The target is a BolA family transcriptional regulator from Pseudomonadota.

Target sequence: MNTEQAIRERLSVLHPSAVELRDDSDSHAGHAGHRPGGGSHWQLTIVSEAFRGQPPVARHRMVYEALGDLMKRDIHALQIEAFAPEQL

Starting nanobody, numbered sequentially along the chain: QWQLVESGGGLVQAGGSLRLSCTASGFRIRKRIMGWYRQTAGNEREWVAFIFRLGVIIYADSVKGRFTISRDNAKNTVYLQMNSLKPEDTAVYYCAALPITGGSSDGKLKRYWGQGTPVTVSS

Co-folded model of the target and the binder:
Amino acid sequence: MNTEQAIRERLSVLHPSAVELRDDSDSHAGHAGHRPGGGSHWQLTIVSEAFRGQPPVARHRMVYEALGDLMKRDIHALQIEAFAPEQL
Amino acid sequence: QWQLVESGGGLVQAGGSLRLSCTASGFRIRKRIMGWYRQTAGNEREWVAFIFRLGVIIYADSVKGRFTISRDNAKNTVYLQMNSLKPEDTAVYYCAALPITGGSSDGKLKRYWGQGTPVTVSS
């Protein structure tokens, strides 16, 4: 299972109505040698009713908790745009 | 200056179809979440459909299966194909662009609006 699939699986606990992921890591890769893994830098846009009434820091925490150990091993950087549907 | 211009509204009989267009200037639609909203008299604007930067699409339940949002990045234009129209779809339809970097706020997102295009569906 690749990193994108793992991220989508973990985020399902938030029951999102939209999840958009961009792998942002490869356009800046060095040339020198092989770089282990791809998919180390991600941009996430997520819409979930679970974010209703939550301030931004709590929404980011909810995403980090859902991702769990992926944040330590597979994801080096994660940009988050988190919306409650009411904000749309 | 950012500008959104809607067109394609009009009068149509129930069961009919219309295609709305929204052309943007001053920014690239591919870099924004783009959406259609509608507003009936005496009510707040409600969202109808969004297309996200990488092409994820969501619809309001009331239009799912009948409306289709799409975009043409080369023409900087977003479309709303409206099929099987009902009198309840009568509204002023607005195109909107949502900012990329304001996503994790706790209030309403700042939206950039078009002028609106009226749609009337007669029974």

All structures and binding outcomes described here are computed predictions, and none has been measured.

## Variant 1: R111H

Q: What does R111H, which puts a shorter, mostly neutral side chain in the binder's CDR3, do?

A: The modelled interface improves, and this becomes the running best. Arg111 hydrogen-bonds to the backbone of target Leu88, whereas His111 only grazes Gln87 and Leu88. Meanwhile, binder Ile33 gains packing against target Phe83, which may outweigh the lost bond.

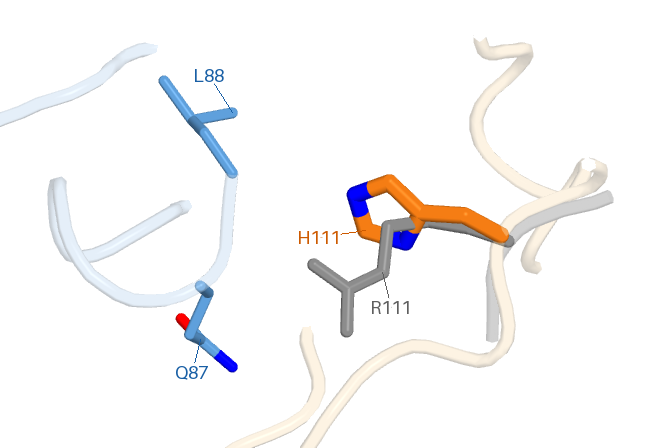
R111H beside target Gln87 and Leu88, with the old side chain gray, the new one orange and target residues blue. These views use one predicted model apiece and draw its polar contacts as dashes; some don't hold up in repeat predictions, and the text doesn't count them.

## Variant 2: L54D, D106V, G107Q

Q: How does L54D in CDR2 fare alongside D106V and G107Q in CDR3?

A: The variant ranks far lower and cannot be placed reliably on the target. In the running best, Leu54 lies against target Glu20 and Arg22, Asp106 meets target Pro56, and the Gly107 backbone bonds to target Gln87. Aspartate might repel Glu20, but no single edit can be blamed.

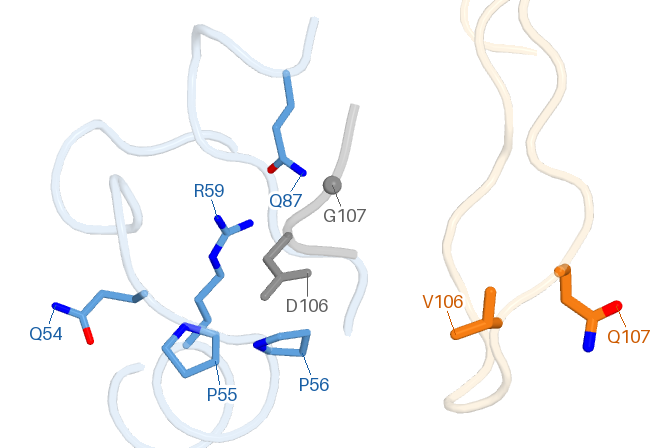
D106V and G107Q laid onto the earlier pose, near target Pro56, Arg59 and Gln87.

## Variant 3: R53N, I58F, L109H

Q: What follows from R53N and I58F in CDR2 with L109H in CDR3?

A: The predicted effect is strongly negative, and the pose is uncertain. The edits remove the charge that pairs Arg53 with target Glu81, enlarge the residue against target Ala18, and put a polar ring where Leu109 meets target Phe83 and Gln87. Any of these could contribute.

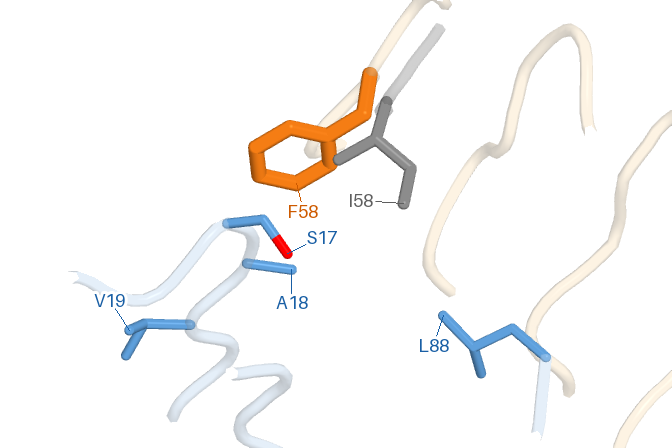
I58F near target Ser17, Ala18, Val19 and Leu88.

## Variant 4: T101R

Q: Does T101R, a positive charge in CDR3 near target Glu81, suit the site?

A: It is predicted to be very harmful. Thr101 hydrogen-bonds to Glu81, but arginine hardly contacts it, and binder Ser105 loses its backbone bond to target Gln87. Opposite charges need suitable geometry to pair, and arginine may be too long here.

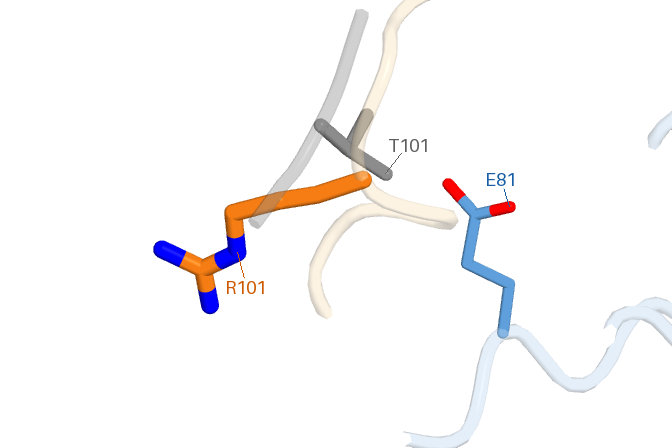
T101R beside target Glu81.

## Variant 5: L109I

Q: What happens when L109I swaps a CDR3 leucine for its isomer?

A: The modelled interaction gets much weaker. Leu109 rests against target Phe83 and Gln87, while isoleucine keeps only Phe83. The backbone bond from binder Ser105 to Gln87 also disappears. Isoleucine branches closer to the backbone, which may change how the loop sits.

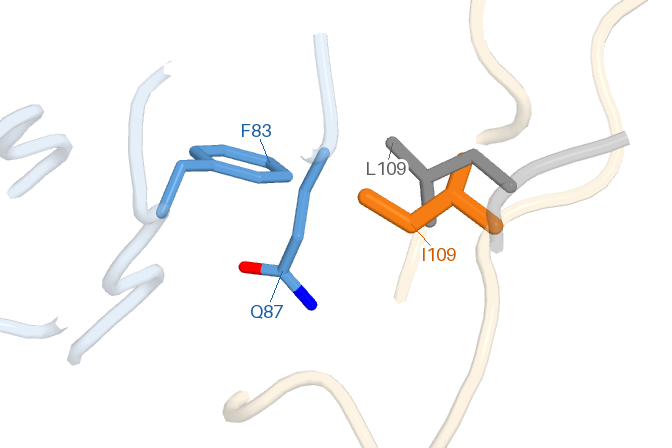
L109I with target Phe83 and Gln87.

## Variant 6: L54N

Q: How does CDR2 respond to L54N, a polar replacement of similar size?

A: The modelled interface deteriorates sharply, leaving no dependable pose. Leu54 bonds through its backbone to target Glu20 and packs against Glu20 and Arg22. Even charged residues have nonpolar stems, and leucine probably covers these better than an amide can.

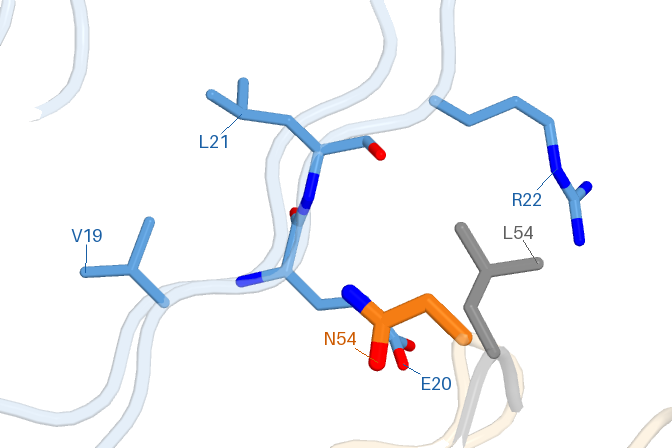
L54N laid onto the earlier pose, beside target Val19, Glu20, Leu21 and Arg22.

## Variant 7: R53V

Q: What is the effect of R53V, which makes a CDR2 side chain small and nonpolar?

A: This variant ranks far lower. Valine keeps the backbone hydrogen bond to target Glu20 but loses arginine's salt bridge with target Glu81. With the backbone contact intact, the missing charge pair is the likely cause.

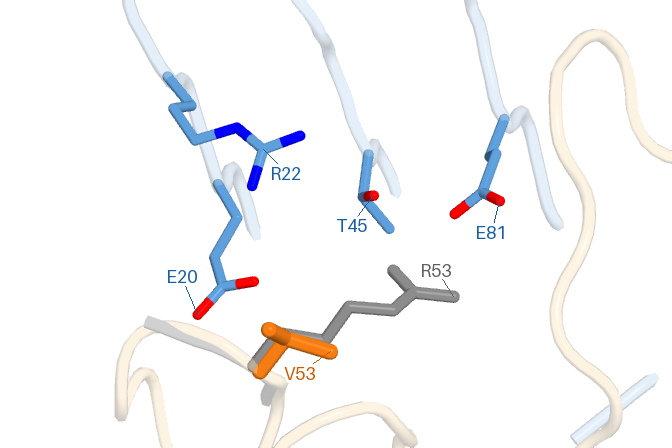
R53V among target Glu20, Arg22, Thr45 and Glu81.

## Variant 8: I33T

Q: What comes of introducing a hydroxyl into CDR1 with I33T?

A: The predicted effect is strongly negative, with no trustworthy placement of the binder. Ile33 sits against target Phe83 in the running best. Threonine is also branched, but it is smaller and more polar, so it presumably makes a poorer partner for the aromatic ring.

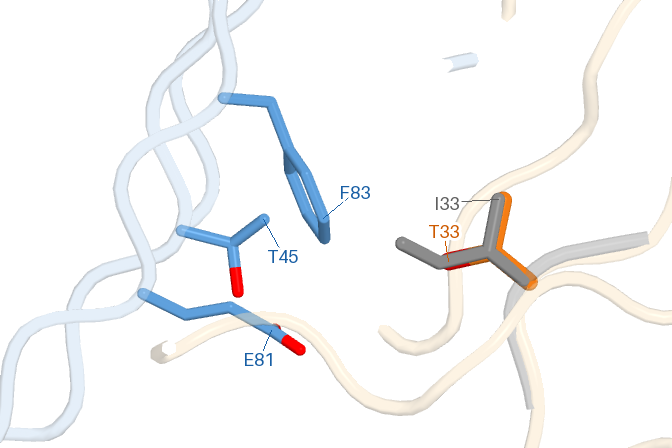
I33T laid onto the earlier pose, near target Thr45, Glu81 and Phe83.

## Variant 9: S104V

Q: And what of taking a hydroxyl out of CDR3 with S104V?

A: The modelled interaction gets weaker. Both residues pack against target Pro56 and His60, but only serine hydrogen-bonds to His60 and to the backbone of target Ile80 and Ala82. The site appears to reward those polar bonds beyond simple filling of space.

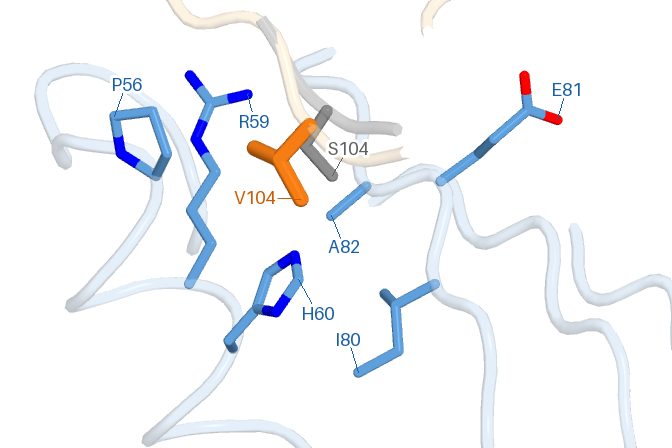
S104V with target Pro56, His60, Ile80 and Ala82.

## Variant 10: G103I

Q: How does G103I, which gives a CDR3 glycine a branched side chain, compare?

A: It ranks lower. Gly103 lightly brushes target Ile80 and Glu81, while isoleucine finds no consistent contact, and binder Ser105 loses its backbone bond to target Gln87. Glycine may permit a loop shape that bulkier residues resist.

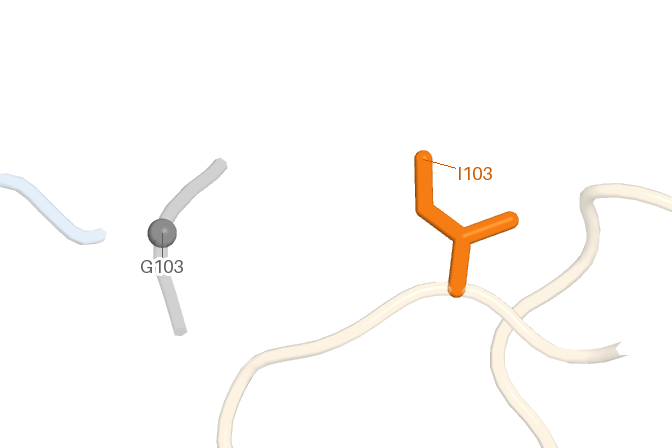
G103I, with the old binder laid onto the new pose and no target residue close enough to draw.

## Variant 11: G103T, S104G, S105L

Q: What do the adjacent CDR3 edits G103T, S104G and S105L do together?

A: The modelled interface deteriorates greatly. Thr103 only skims target Gln87, and positions 104 and 105 lose steady contact, including their bonds to target Arg59, His60, Ile80, Ala82 and Gln87. Binder Phe52 gains contact with target Glu20, while binder Leu54 leaves target Arg22. This stretch of CDR3 seems to disengage, though the responsible edit is unclear.

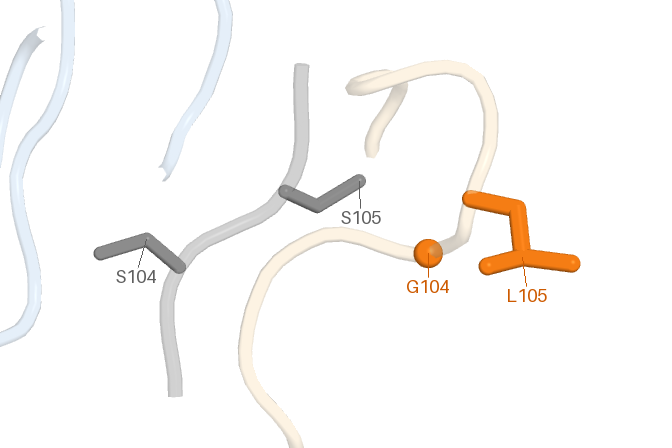
S104G and S105L, with the old binder laid onto the new pose and no target residue close enough to draw.

## Variant 12: L54H, T101N, S104E

Q: Where does L54H in CDR2, combined with T101N and S104E in CDR3, rank?

A: Far lower, and the pose is unresolved. The edits replace Leu54 against target Glu20 and Arg22, Thr101 at target Glu81, and Ser104 at target His60. Glutamate may be too large for the serine's site, but its effect is not isolated.

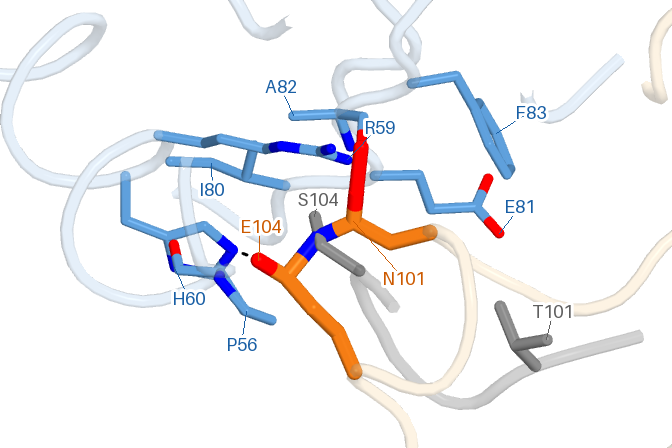
S104E and T101N near target Pro56, His60, Glu81 and Ala82.

## Variant 13: I100V, G102I, S105L

Q: What results from I100V, G102I and S105L, all in CDR3?

A: The modelled interaction gets stronger, and all three edits join R111H in the running best. Positions 100 and 102 have no lasting target contact before or after. Leu105 keeps serine's bonds to target Arg59 and Gln87, which run through the binder's backbone and so can survive a side-chain swap. The contacts do not explain the gain, and no one edit can take the credit.

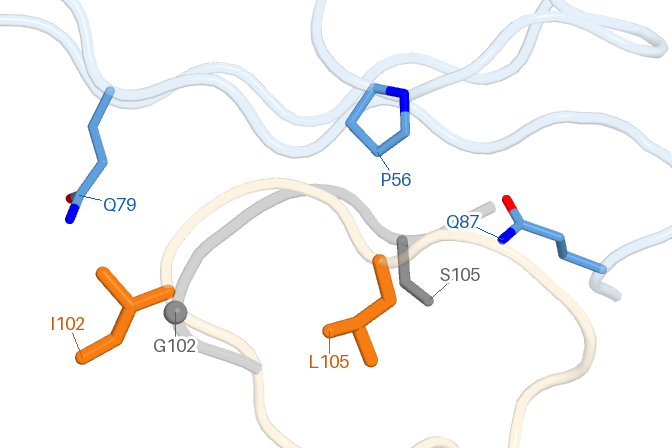
S105L and G102I with target Pro56, Gln79 and Gln87.

## Variant 14: I58L, G107A, L109I

Q: How does the new running best take I58L in CDR2 plus G107A and L109I in CDR3?

A: The combination is predicted to be very harmful. Leu58 contacts target Ala18 more fully, Ile109 retains target Phe83 and Gln87, and binder Arg53 and Thr101 gain contacts with target Thr45 and Glu81, respectively. However, Ala107 trades glycine's backbone bond to Gln87 for packing against target Pro56. Binder Ser104 also loses its contacts with target Pro56 and His60. These losses may outweigh the gains.

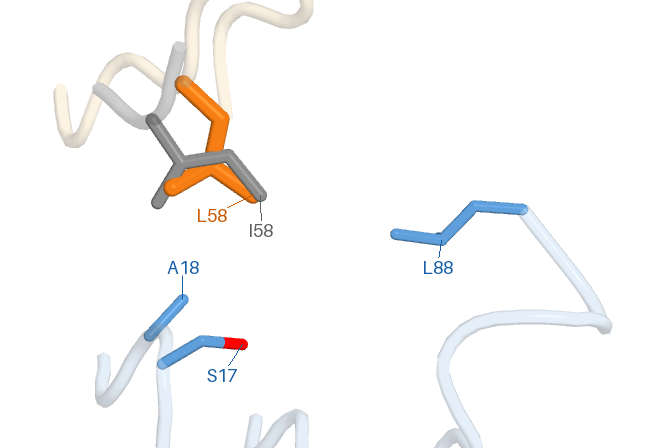
I58L near target Ser17, Ala18 and Leu88.

## Variant 15: G55W, I58Y, G107S

Q: What if G55W and I58Y add aromatic rings to CDR2, with G107S in CDR3?

A: The variant ranks far lower, and no convincing pose emerges. In the running best, the Gly55 and Gly107 backbones bond to target Glu20 and Gln87, respectively, while Ile58 grazes target Ser17, Ala18 and Leu88. Replacing the glycines might crowd those close approaches, although the edits cannot be separated.

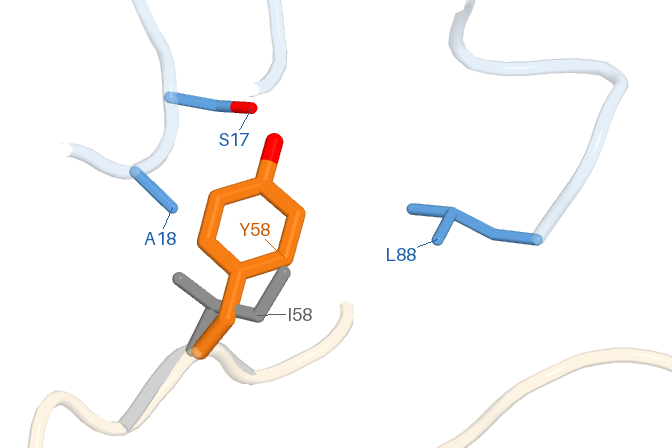
I58Y laid onto the earlier pose, near target Ser17, Ala18 and Leu88.

## Variant 16: L54E, V56A, T101V

Q: How do L54E and V56A in CDR2 perform with T101V in CDR3?

A: The modelled interaction gets much weaker. Positions 54 and 56 keep their contacts, though Glu54 now places a negative charge beside target Glu20. Valine lacks threonine's hydroxyl, and the bond from position 101 to target Glu81 disappears. Binder Leu98 also stops packing against target Phe83, as does binder Ser104 against target His60. Both repulsion and lost contacts could contribute.

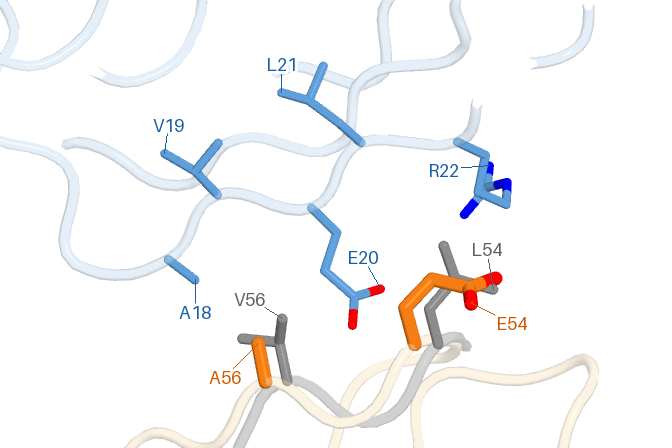
L54E and V56A along target Ala18, Glu20 and Arg22.

## Variant 17: L109I

Q: What does L109I do alone, now that CDR3 carries Val100, Ile102 and Leu105?

A: The predicted effect is again strongly negative. Isoleucine keeps target Phe83 but loses Gln87. Binder Thr101 loses its bond to target Glu81, and binder Ser104 loses its bond to target His60 and its packing against Pro56. Similar outcomes in both backgrounds suggest that leucine's shape helps seat the wider loop.

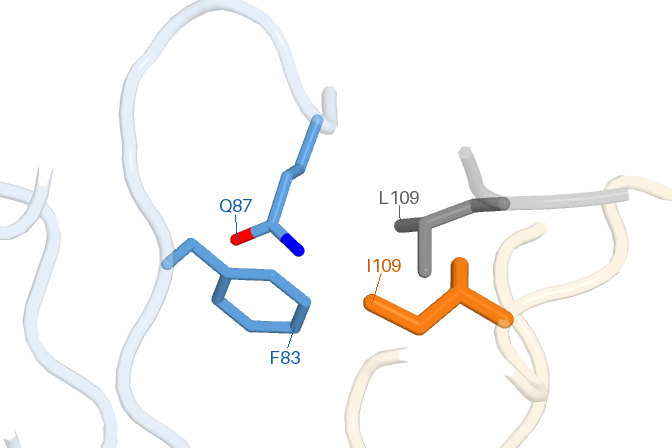
L109I beside target Phe83 and Gln87.

## Variant 18: V56N, T101I, L109V

Q: What happens with V56N in CDR2 and T101I and L109V in CDR3?

A: The modelled interface deteriorates severely, and the binder's position is uncertain. Val56, which lies against target Glu20, turns polar. Position 101 loses its hydroxyl near target Glu81, and position 109 shortens beside target Phe83 and Gln87. Both CDR3 positions are sensitive to single edits, but each edit's share here is unknown.

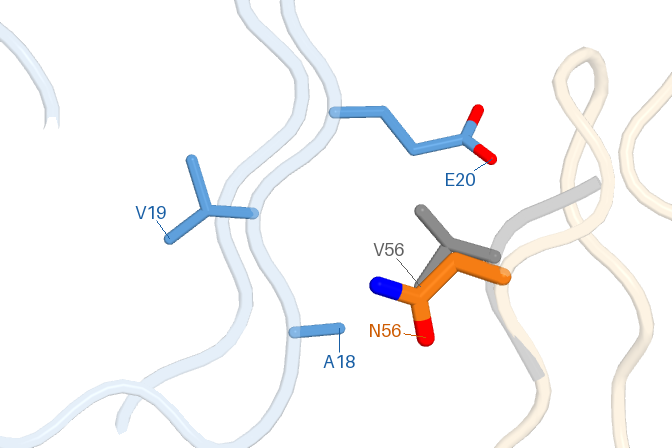
V56N near target Ala18, Val19 and Glu20.

## The overall best

Variant 13, carrying I100V, G102I, S105L and R111H, is the overall best. It ranks far higher than the starting nanobody, and its interface is predicted with confidence.

Final sequence: QWQLVESGGGLVQAGGSLRLSCTASGFRIRKRIMGWYRQTAGNEREWVAFIFRLGVIIYADSVKGRFTISRDNAKNTVYLQMNSLKPEDTAVYYCAALPVTIGSLDGKLKHYWGQGTPVTVSS

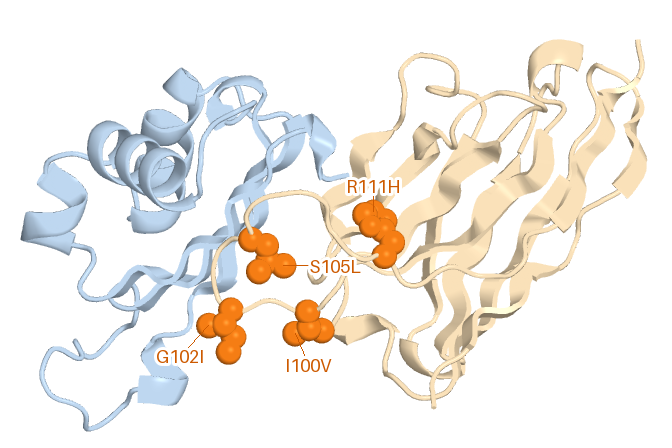
The whole final complex, with the target pale blue, the binder pale orange and side chains that differ from the start as orange spheres.

## What this target wants from a binder

The predictions favor a CDR2 whose backbone, from positions 53 to 56, hydrogen-bonds to Glu20 on a target strand. They prefer arginine at 53 to pair with target Glu81, and leucine at 54 to cover target Glu20 and Arg22.

Around target Phe83, they favor the binder's nonpolar Ile33, Leu98 and Leu109, with even isoleucine a poor substitute at 109. Binder Phe52 covers target Ala18, Thr45 and Val47, and binder Tyr37 and Phe50 meet target Leu88, though no variant tests these aromatic residues.

In CDR3, the predictions favor small hydroxyl side chains: Thr101 for target Glu81, and Ser104 for target His60 and the Ala82 backbone. Binder positions 105 and 107 reach target Gln87 through their backbones. Glycine is preferred to isoleucine at 103, while the case for keeping Gly55 and Gly107 rests on combined edits.

The room for change appears at binder positions 100, 102, 105 and 111, whose side chains have little target contact in the best design. The predictions disfavor polar replacements at 33 and 54, loss of the charge at 53, bulkier or nonpolar residues at 101 and 104, and branching near the backbone at 109.